Nanobody replacements against a DUF2267 domain

The site on this DUF2267 domain-containing protein from Nostocales posed a mixed chemical problem. Its helices and loops set nonpolar side chains among charged and polar ones, so a binder had to cover greasy surface without stranding groups that would otherwise bond to water.

Target sequence: MEYEQFLDAASQLPFIPDRETADAAVKAVLGILASKLDEEQAHQLTDNLPEPLNYQRLHSHQARKLPISADEYIAVICEQFKLDDIQASELIQETLRVTKEAVKDKIQELTSRLPADWSALIEAA

Starting nanobody: EVQLVESGGGVVQPGGSLRLSCVASRITYPFFLMAWYRQTPGNQRDWLATINLLGGTNYADSVKGRFTVSRDNAKNTVYLQMNSLRPEDTALYYCRDELLDYWGQGTLVTVSS

The predicted pose of the binder on its target:
């Protein structure tokens, strides 16, 4: 799985205007997801992802223990990228779809330890 | 293209306080995961503190309890409040976007009599 596939998926969305925004969006979606993960889970996520989506970028030094719901996740993406709820959900879903292709069967192990709202969000992707 | 601009550095006596600011220039850029680093001559940049989009923070042991990172989303600004400053805190201070790997130019803090 190449990083270009993540950028291509985000860039197909009509509200993502350029590749710089796609890059920022992919990193934001996965960086916020990683904020829910402990160290073991973050490695499970990142070990199968292409550069530059590595553990150091997505999880190292990241503040932990801020509870964030799946609805708050969507709201954060809305605020940061000036999107409505539908657009933010589409961006998250497309990025997670490609992530699930990269992580394959390990995605079930990852989601089994997440709160139900997060598990449902990831499974729906 | 993101521009990060630090300000607020200067000369302060031991035991004093300073507040550094880091302003991000692009409105479409997610001000998601921001960090402060410092560098003394001849050394690598040392990580000090990180703040995420939701205000969650993490600190290096060397500054925990003395330094506080905060953010003002309306101004696209991250702050570093530095209290109980010591001569060993003298350094060039940088803000960094951790996810996108952008660095500011730095602001100099000197702690001396």
């Amino acid at each position: 799985m190449e990083y270009e596939q993540f950028l291509d998926a985000a860039s197909q969305l009509p509200f993502i205007p350029d590749r710089e925004t796609a890059d920022a969006a992919v990193k934001a979606v996965l960086g916020i997801l990683a904020s829910k993960l402990d160290e073991e889970q973050a490695h499970q996520l990142t070990d199968n992802l292409p550069e530059p989506l590595n553990y150091q970028r997505l999880h190292s030094h990241q503040a932990r223990k801020l509870p964030i719901s799946a609805d708050e996740y969507i709201a954060v993406i809305c605020e940061q990228f000036k999107l409505d709820d539908i657009q933010a959900s589409e961006l998250i879903q497309e990025t997670l779809r490609v992530t699930k292709e990269a992580v394959k069967d390990k995605i079930q192990e990852l989601t089994s330890r997440l709160p139900a709202d997060w598990s449902a969000l990831i499974e729906a992707a | 293209e993101v521009q990060l601009v630090e300000s607020g550095g200067g000369v302060v006596q031991p035991g004093g306080s300073l507040r550094l600011s880091c302003v991000a220039s692009r409105i479409t850029y997610p001000f998601f995961l921001m960090a402060w680093y410092r560098q003394t001559p001849g050394n690598q940049r040392d990580w000090l503190a990180t703040i995420n989009l939701l205000g969650g923070t993490n600190y290096a042991d060397s500054v925990k309890g003395r330094f506080t990172v905060s953010r003002d989303n309306a101004k696209n600004t991250v702050y570093l409040q530095m209290n109980s400053l010591r001569p060993e805190d003298t350094a060039l201070y940088y803000c960094r976007d951790e996810l996108l790997d952008y660095w500011g130019q730095g602001t100099l803090v000197t702690v001396s009599s």

Numbering is sequential along each chain, not by antibody convention. Every structure and binding outcome here was computed, not measured. Each variant was built on the best design so far, the current lead, and compared with it.

1. With T50S and N58S in CDR2, predicted association was on par with the starting design, which remained the lead. Ser50 only grazed target His61, where threonine had packed. Ser58 traded packing on target Ala63 for a hydrogen bond to the Gln62 backbone, perhaps an even exchange.

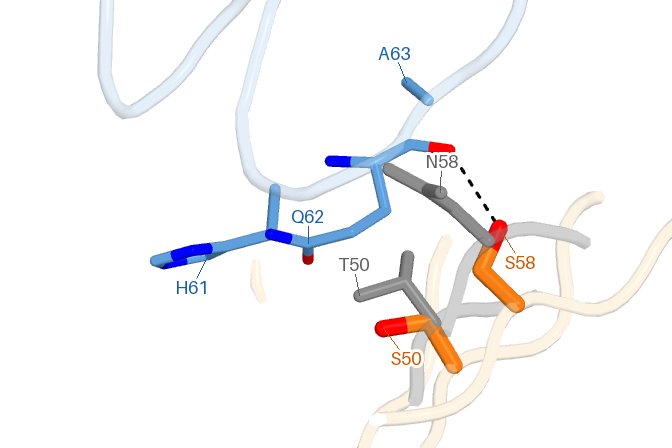
T50S and N58S beside target His61, Gln62 and Ala63, with old side chains gray, new ones orange and target residues blue. The close-ups each come from a single predicted structure, whose polar contacts are dashed; the text counts only contacts that most of the models share.

2. The pair L54V and D101N was predicted to be severely detrimental and was dropped. Binder Leu54 had packed on target Leu66 and Ile68, while Asp101 lay at the edge of target Arg57. Lost nonpolar reach or lost charge could have been responsible, but the variant gave no reliable pose to inspect.

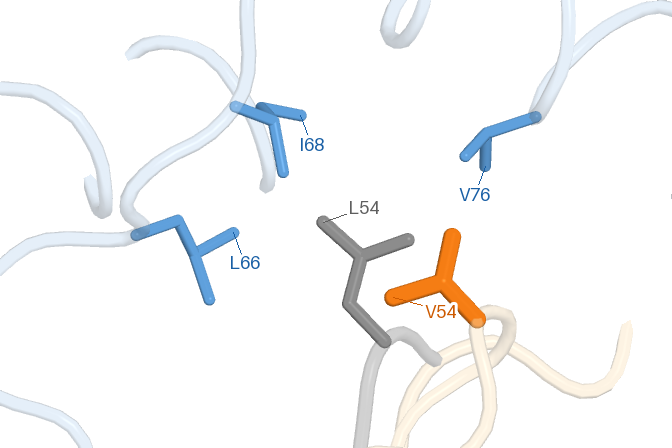
L54V with target Leu66, Ile68 and Val76.

3. The computed call for F31P with G56I was a large gain, making this the current lead. Ile56 packed on target Leu66, whereas glycine had only brushed Ala63. Pro31 grazed target Gln80, replacing a phenylalanine without steady contacts. Nearby in CDR1, Tyr29 gained packing on target Phe81 and Phe32 on Val76, and the Pro30 backbone bonded to Gln80. Added nonpolar burial and a reshaped loop may both have contributed.

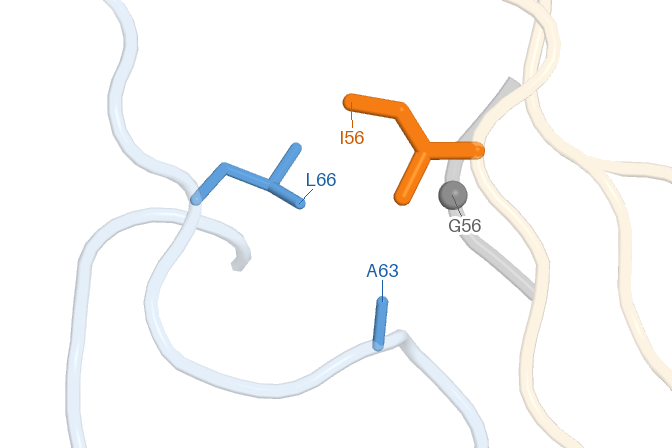
G56I with target Ala63 and Leu66.

4. The binder carrying P30I was favored in the prediction and became the lead. Ile30 kept the backbone bond to target Gln80, added a backbone-to-backbone bond with it, and shifted its packing from Gln80 to Glu79. Unlike proline, isoleucine has an amide hydrogen to donate, which plausibly outweighed binder Asn58 losing its hold on target Gln62 and Ala63.

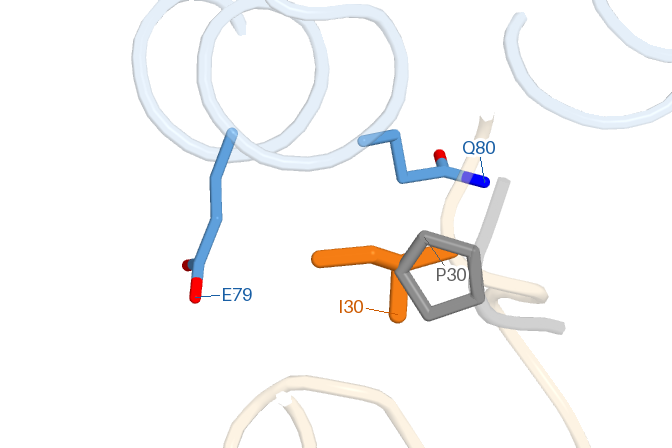
P30I with target Glu79 and Gln80.

5. For modelled binding, L53I was neutral, and the lead stood. Like leucine, Ile53 packed on target Glu79 and Gln80, and it also reached Val76. Moving the branch point of this CDR2 side chain apparently mattered little.

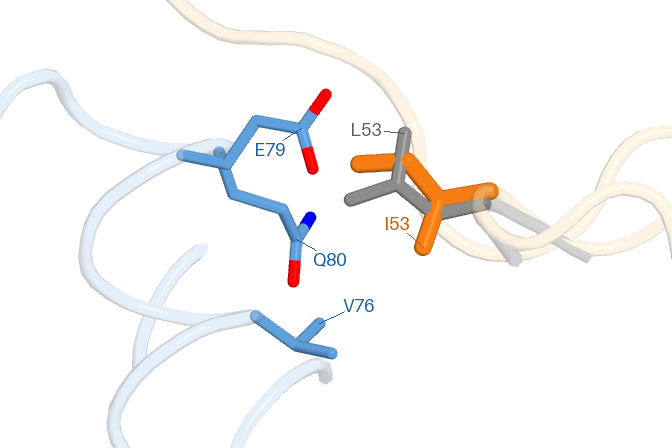
L53I with target Val76, Glu79 and Gln80.

6. Combining L53I with L100G gave a predicted gain, and both were carried forward. Ile53 packed on target Glu79. Gly100 gave up leucine's packing on target Ala24 and Lys27, while binder Asp101 settled against target Arg57 and binder Asn58 regained Ala63. Binder Arg96 also approached Arg57, a clash of like charges. Since L53I alone had been neutral, the glycine probably made the difference, perhaps by letting CDR3 reseat.

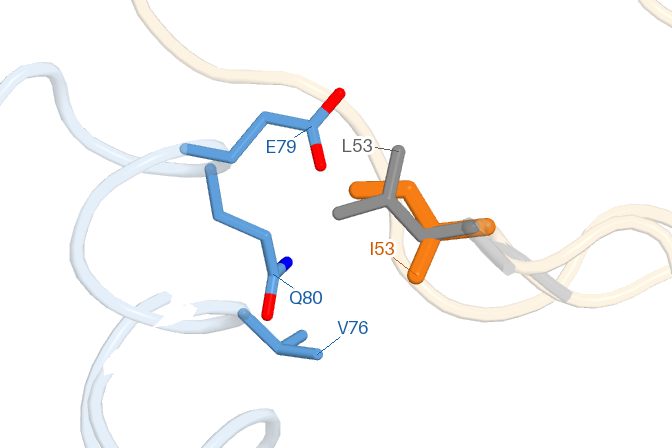
L53I with target Val76, Glu79 and Gln80.

7. With T28I and I30L, computed association was disfavored, and neither was kept. Ile28 packed on target Pro17, where threonine had only skimmed Thr21 and Gln80. Leu30 retained the backbone bonds to Gln80 but lost the packing on Glu79. That loss may have been the cost, although the replacements were not separated.

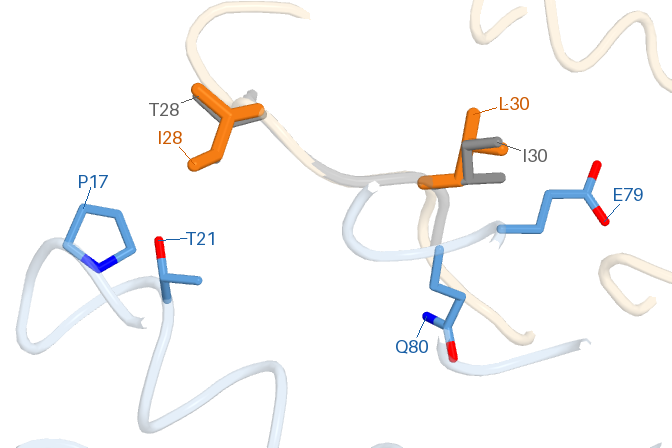
T28I and I30L with target Pro17, Thr21, Glu79 and Gln80.

8. Together, Y29K and I30R were predicted to be strongly detrimental and were discarded. Arg30 formed a salt bridge with target Glu79 but lost the backbone bonds to Gln80, where Lys29 now bonded instead. Lys29 gave up tyrosine's packing on target Ala24 and Phe81 and lay against the like charge of Lys82. Binder Phe32, Ile53 and Leu99 also lost contacts, suggesting a shifted pose that the salt bridge could not repay.

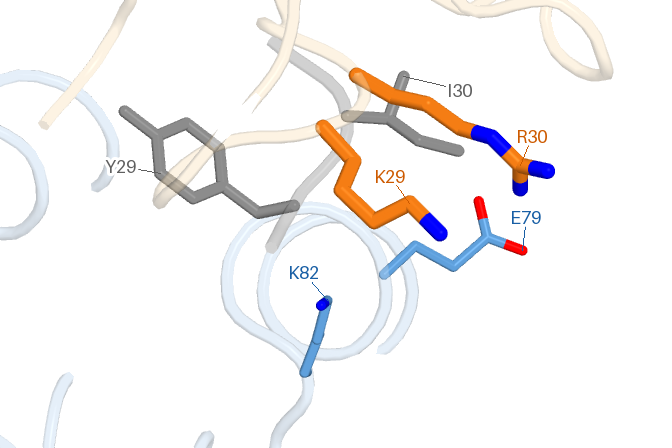
Y29K and I30R with target Glu79 and Lys82, the old binder laid onto the new pose.

9. The modelled call for L33R was a gain, and it became the current lead. Leucine had packed on target Gln62; arginine hydrogen-bonded to target Ser35 and the backbones of Arg57 and Leu58. Its long reach and multiple donors seemed well suited to these oxygens. Binder Phe32 moved from target Val76 to Leu66, Ile56 gained Pro67, and binder Arg96 no longer crowded target Arg57.

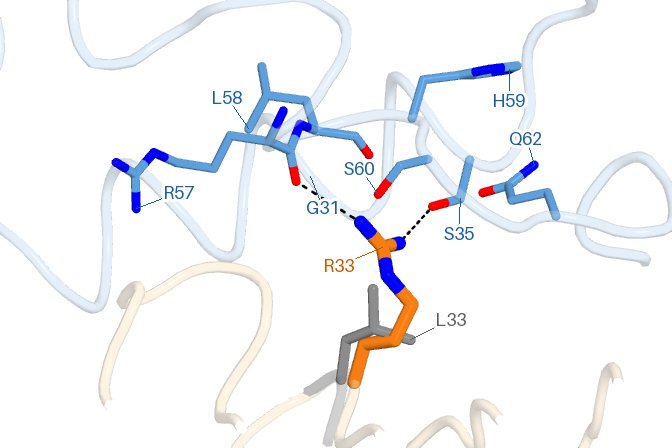
L33R with target Ser35, Arg57, Leu58 and Gln62.

10. The binder carrying L99F was predicted to match the lead, so leucine stayed. Phe99 preserved the packing on target Lys27, Gly31 and Leu58 and the backbone bond to Arg57, and added Ala28. Binder Arg33, however, lost its bond to the Arg57 backbone, possibly cancelling any benefit from the larger ring.

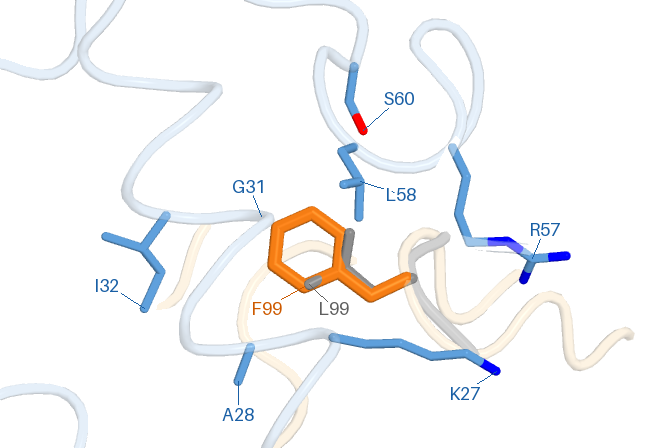
L99F with target Lys27, Ala28, Gly31, Arg57 and Leu58.

11. For computed binding, I53Y was neutral and was not adopted. Tyrosine covered target Val76, Glu79 and Gln80 as isoleucine had, and hydrogen-bonded to Glu79, while binder Ile30 lost its packing there. The position appeared to accept aliphatic and aromatic bulk alike.

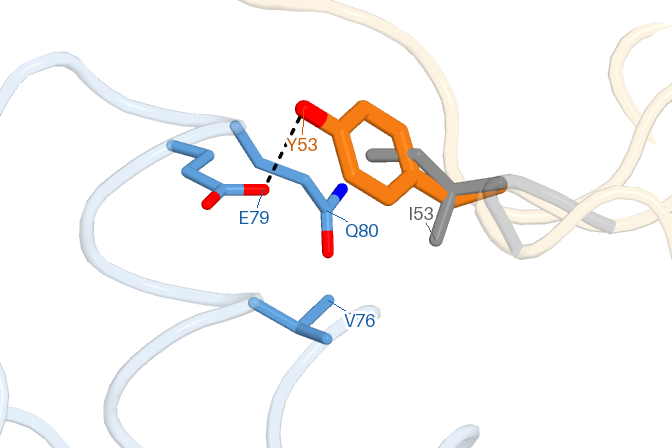
I53Y with target Val76, Glu79 and Gln80.

12. The prediction for N58D was no change, and asparagine stayed. Binder Asn58 had bonded to the backbone of target His61 and packed on Ala63; aspartate bonded to the Ala63 backbone and packed on Gln62. This target loop seemed to offer equivalent footholds to small polar side chains.

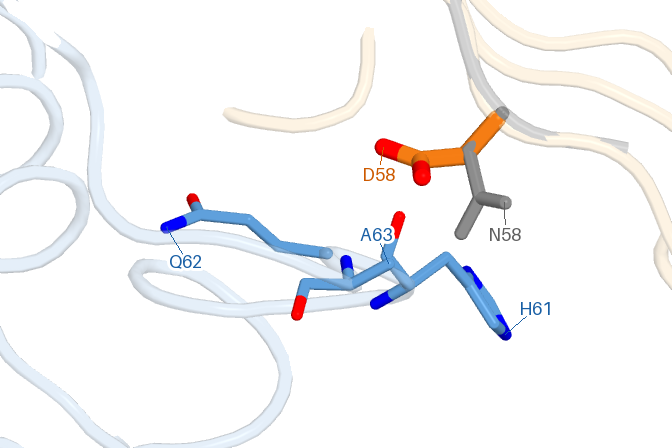
N58D with target His61, Gln62 and Ala63.

13. With L99D, modelled association was disfavored, leaving the lead unchanged. The backbone bond to target Arg57 survived, but the packing on Lys27, Gly31 and Leu58 vanished. Since phenylalanine had been tolerated, this spot likely needed nonpolar bulk, despite the positive charges nearby.

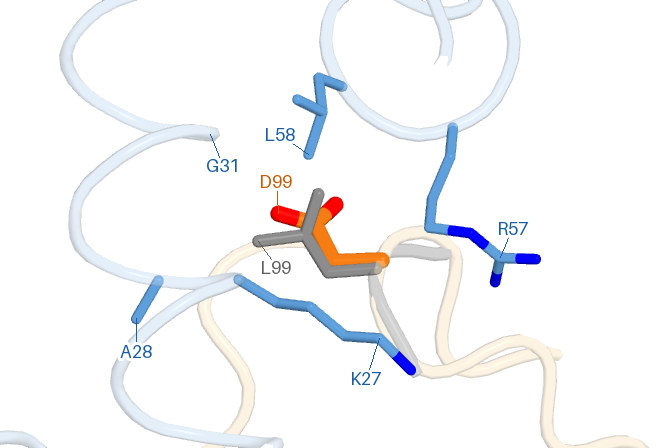
L99D with target Lys27, Gly31, Arg57 and Leu58.

14. The pair E98W and G100Y was predicted to be highly detrimental and was rejected. Both replaced residues that had scarcely met the target. Trp98 packed on target Ser60 and His61 and bonded to the Gln56 and Arg57 backbones; Tyr100 packed on Ala24 and Lys27 and bonded to the Ala24 backbone. Yet binder Tyr37 lost target His61, and Asp101 lost its packing on Arg57. The rings may have displaced better interactions, though the contacts hardly explained so large a drop.

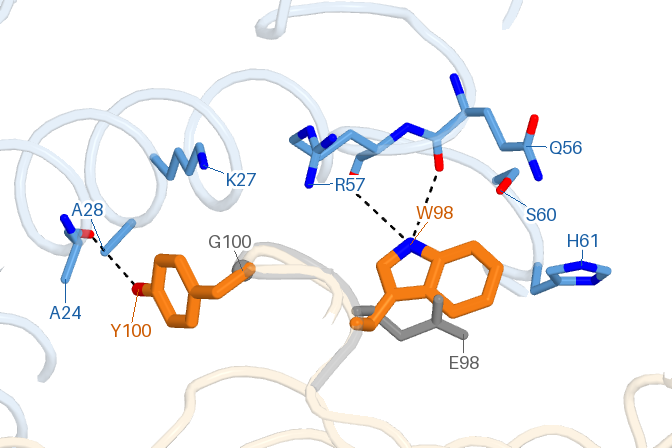
E98W and G100Y with target Ala24, Lys27, Gln56, Arg57, Ser60 and His61.

15. The computed call for G100S was no change, so glycine remained. Serine, like glycine, only skimmed target Lys27 and Arg57, and it also brushed Ala24. Binder Tyr102 gained a hydrogen bond to target Glu20, while Ile53 slipped off Gln80. Small size, more than glycine's special flexibility, seemed to be what suited position 100.

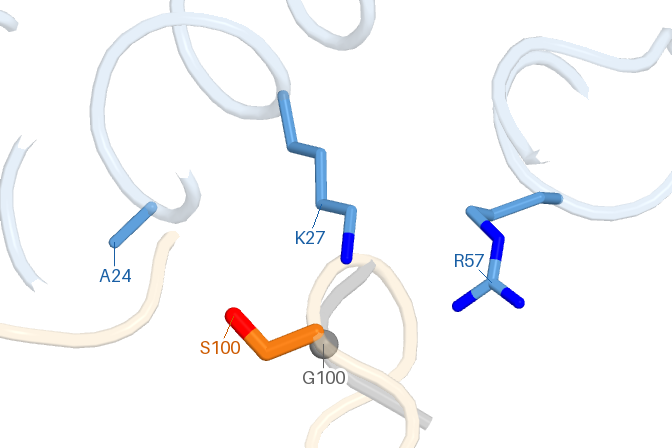
G100S with target Ala24, Lys27 and Arg57.

16. The binder carrying I30H was disfavored in the prediction and was set aside. Histidine kept the backbone bonds to target Gln80 and packed on both Glu79 and Gln80, so local contacts did not explain the loss. Indirect effects might have: binder Ile53 left target Val76, and binder Arg96 again approached target Arg57.

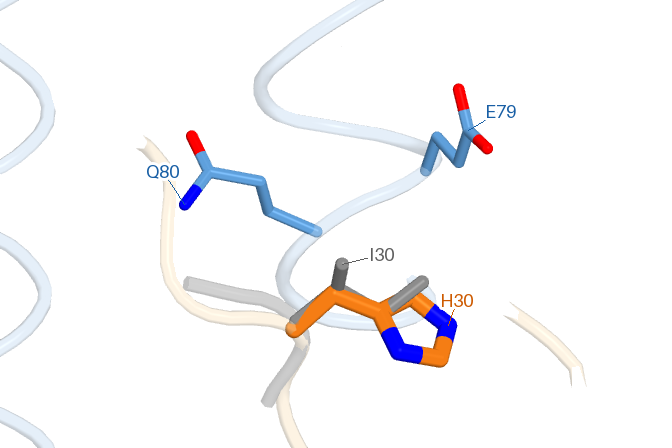
I30H with target Glu79 and Gln80.

The best design was variant 9, carrying P30I, F31P, L33R, L53I, G56I and L100G. It was predicted to bind far better than the start, with a confidently modelled interface.

Final nanobody: EVQLVESGGGVVQPGGSLRLSCVASRITYIPFRMAWYRQTPGNQRDWLATINILGITNYADSVKGRFTVSRDNAKNTVYLQMNSLRPEDTALYYCRDELGDYWGQGTLVTVSS

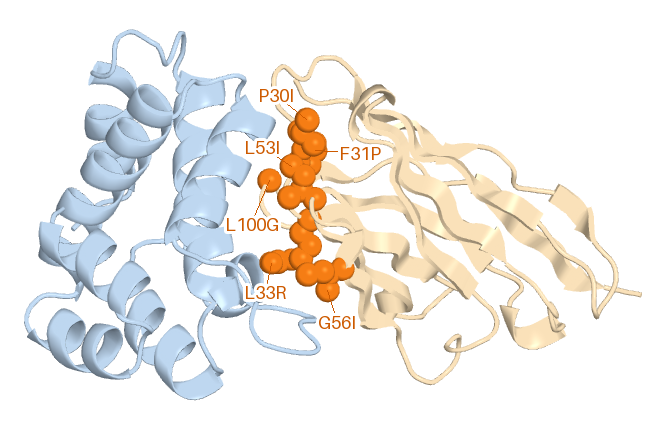
The final complex, with the target pale blue, the binder pale orange and side chains that differ from the start as orange spheres.

In CDR1, the predictions favored Tyr29 on target Ala24 and Phe81, isoleucine at 30 with its backbone bonded to target Gln80, Phe32 on target Ile32, Ser35 and Leu66, and arginine at 33 reaching Ser35 and the neighboring target backbone. In CDR2, they favored hydrophobic bulk at 53, 54 and 56, spanning target Val76 and Pro67, and tolerated small polar residues at 58. Framework Tyr37 and Trp47 packed on target His61. In CDR3, the preferred pattern was leucine or phenylalanine at 99, a small residue at 100, and Asp101 salt-bridged to target Arg57.

The predictions argued against aspartate at binder position 99 and histidine at 30. On the weaker evidence of paired replacements, they also disfavored positive charges at 29 and 30, large rings at 98 and 100, T28I with I30L, and shortening Leu54 while neutralizing Asp101.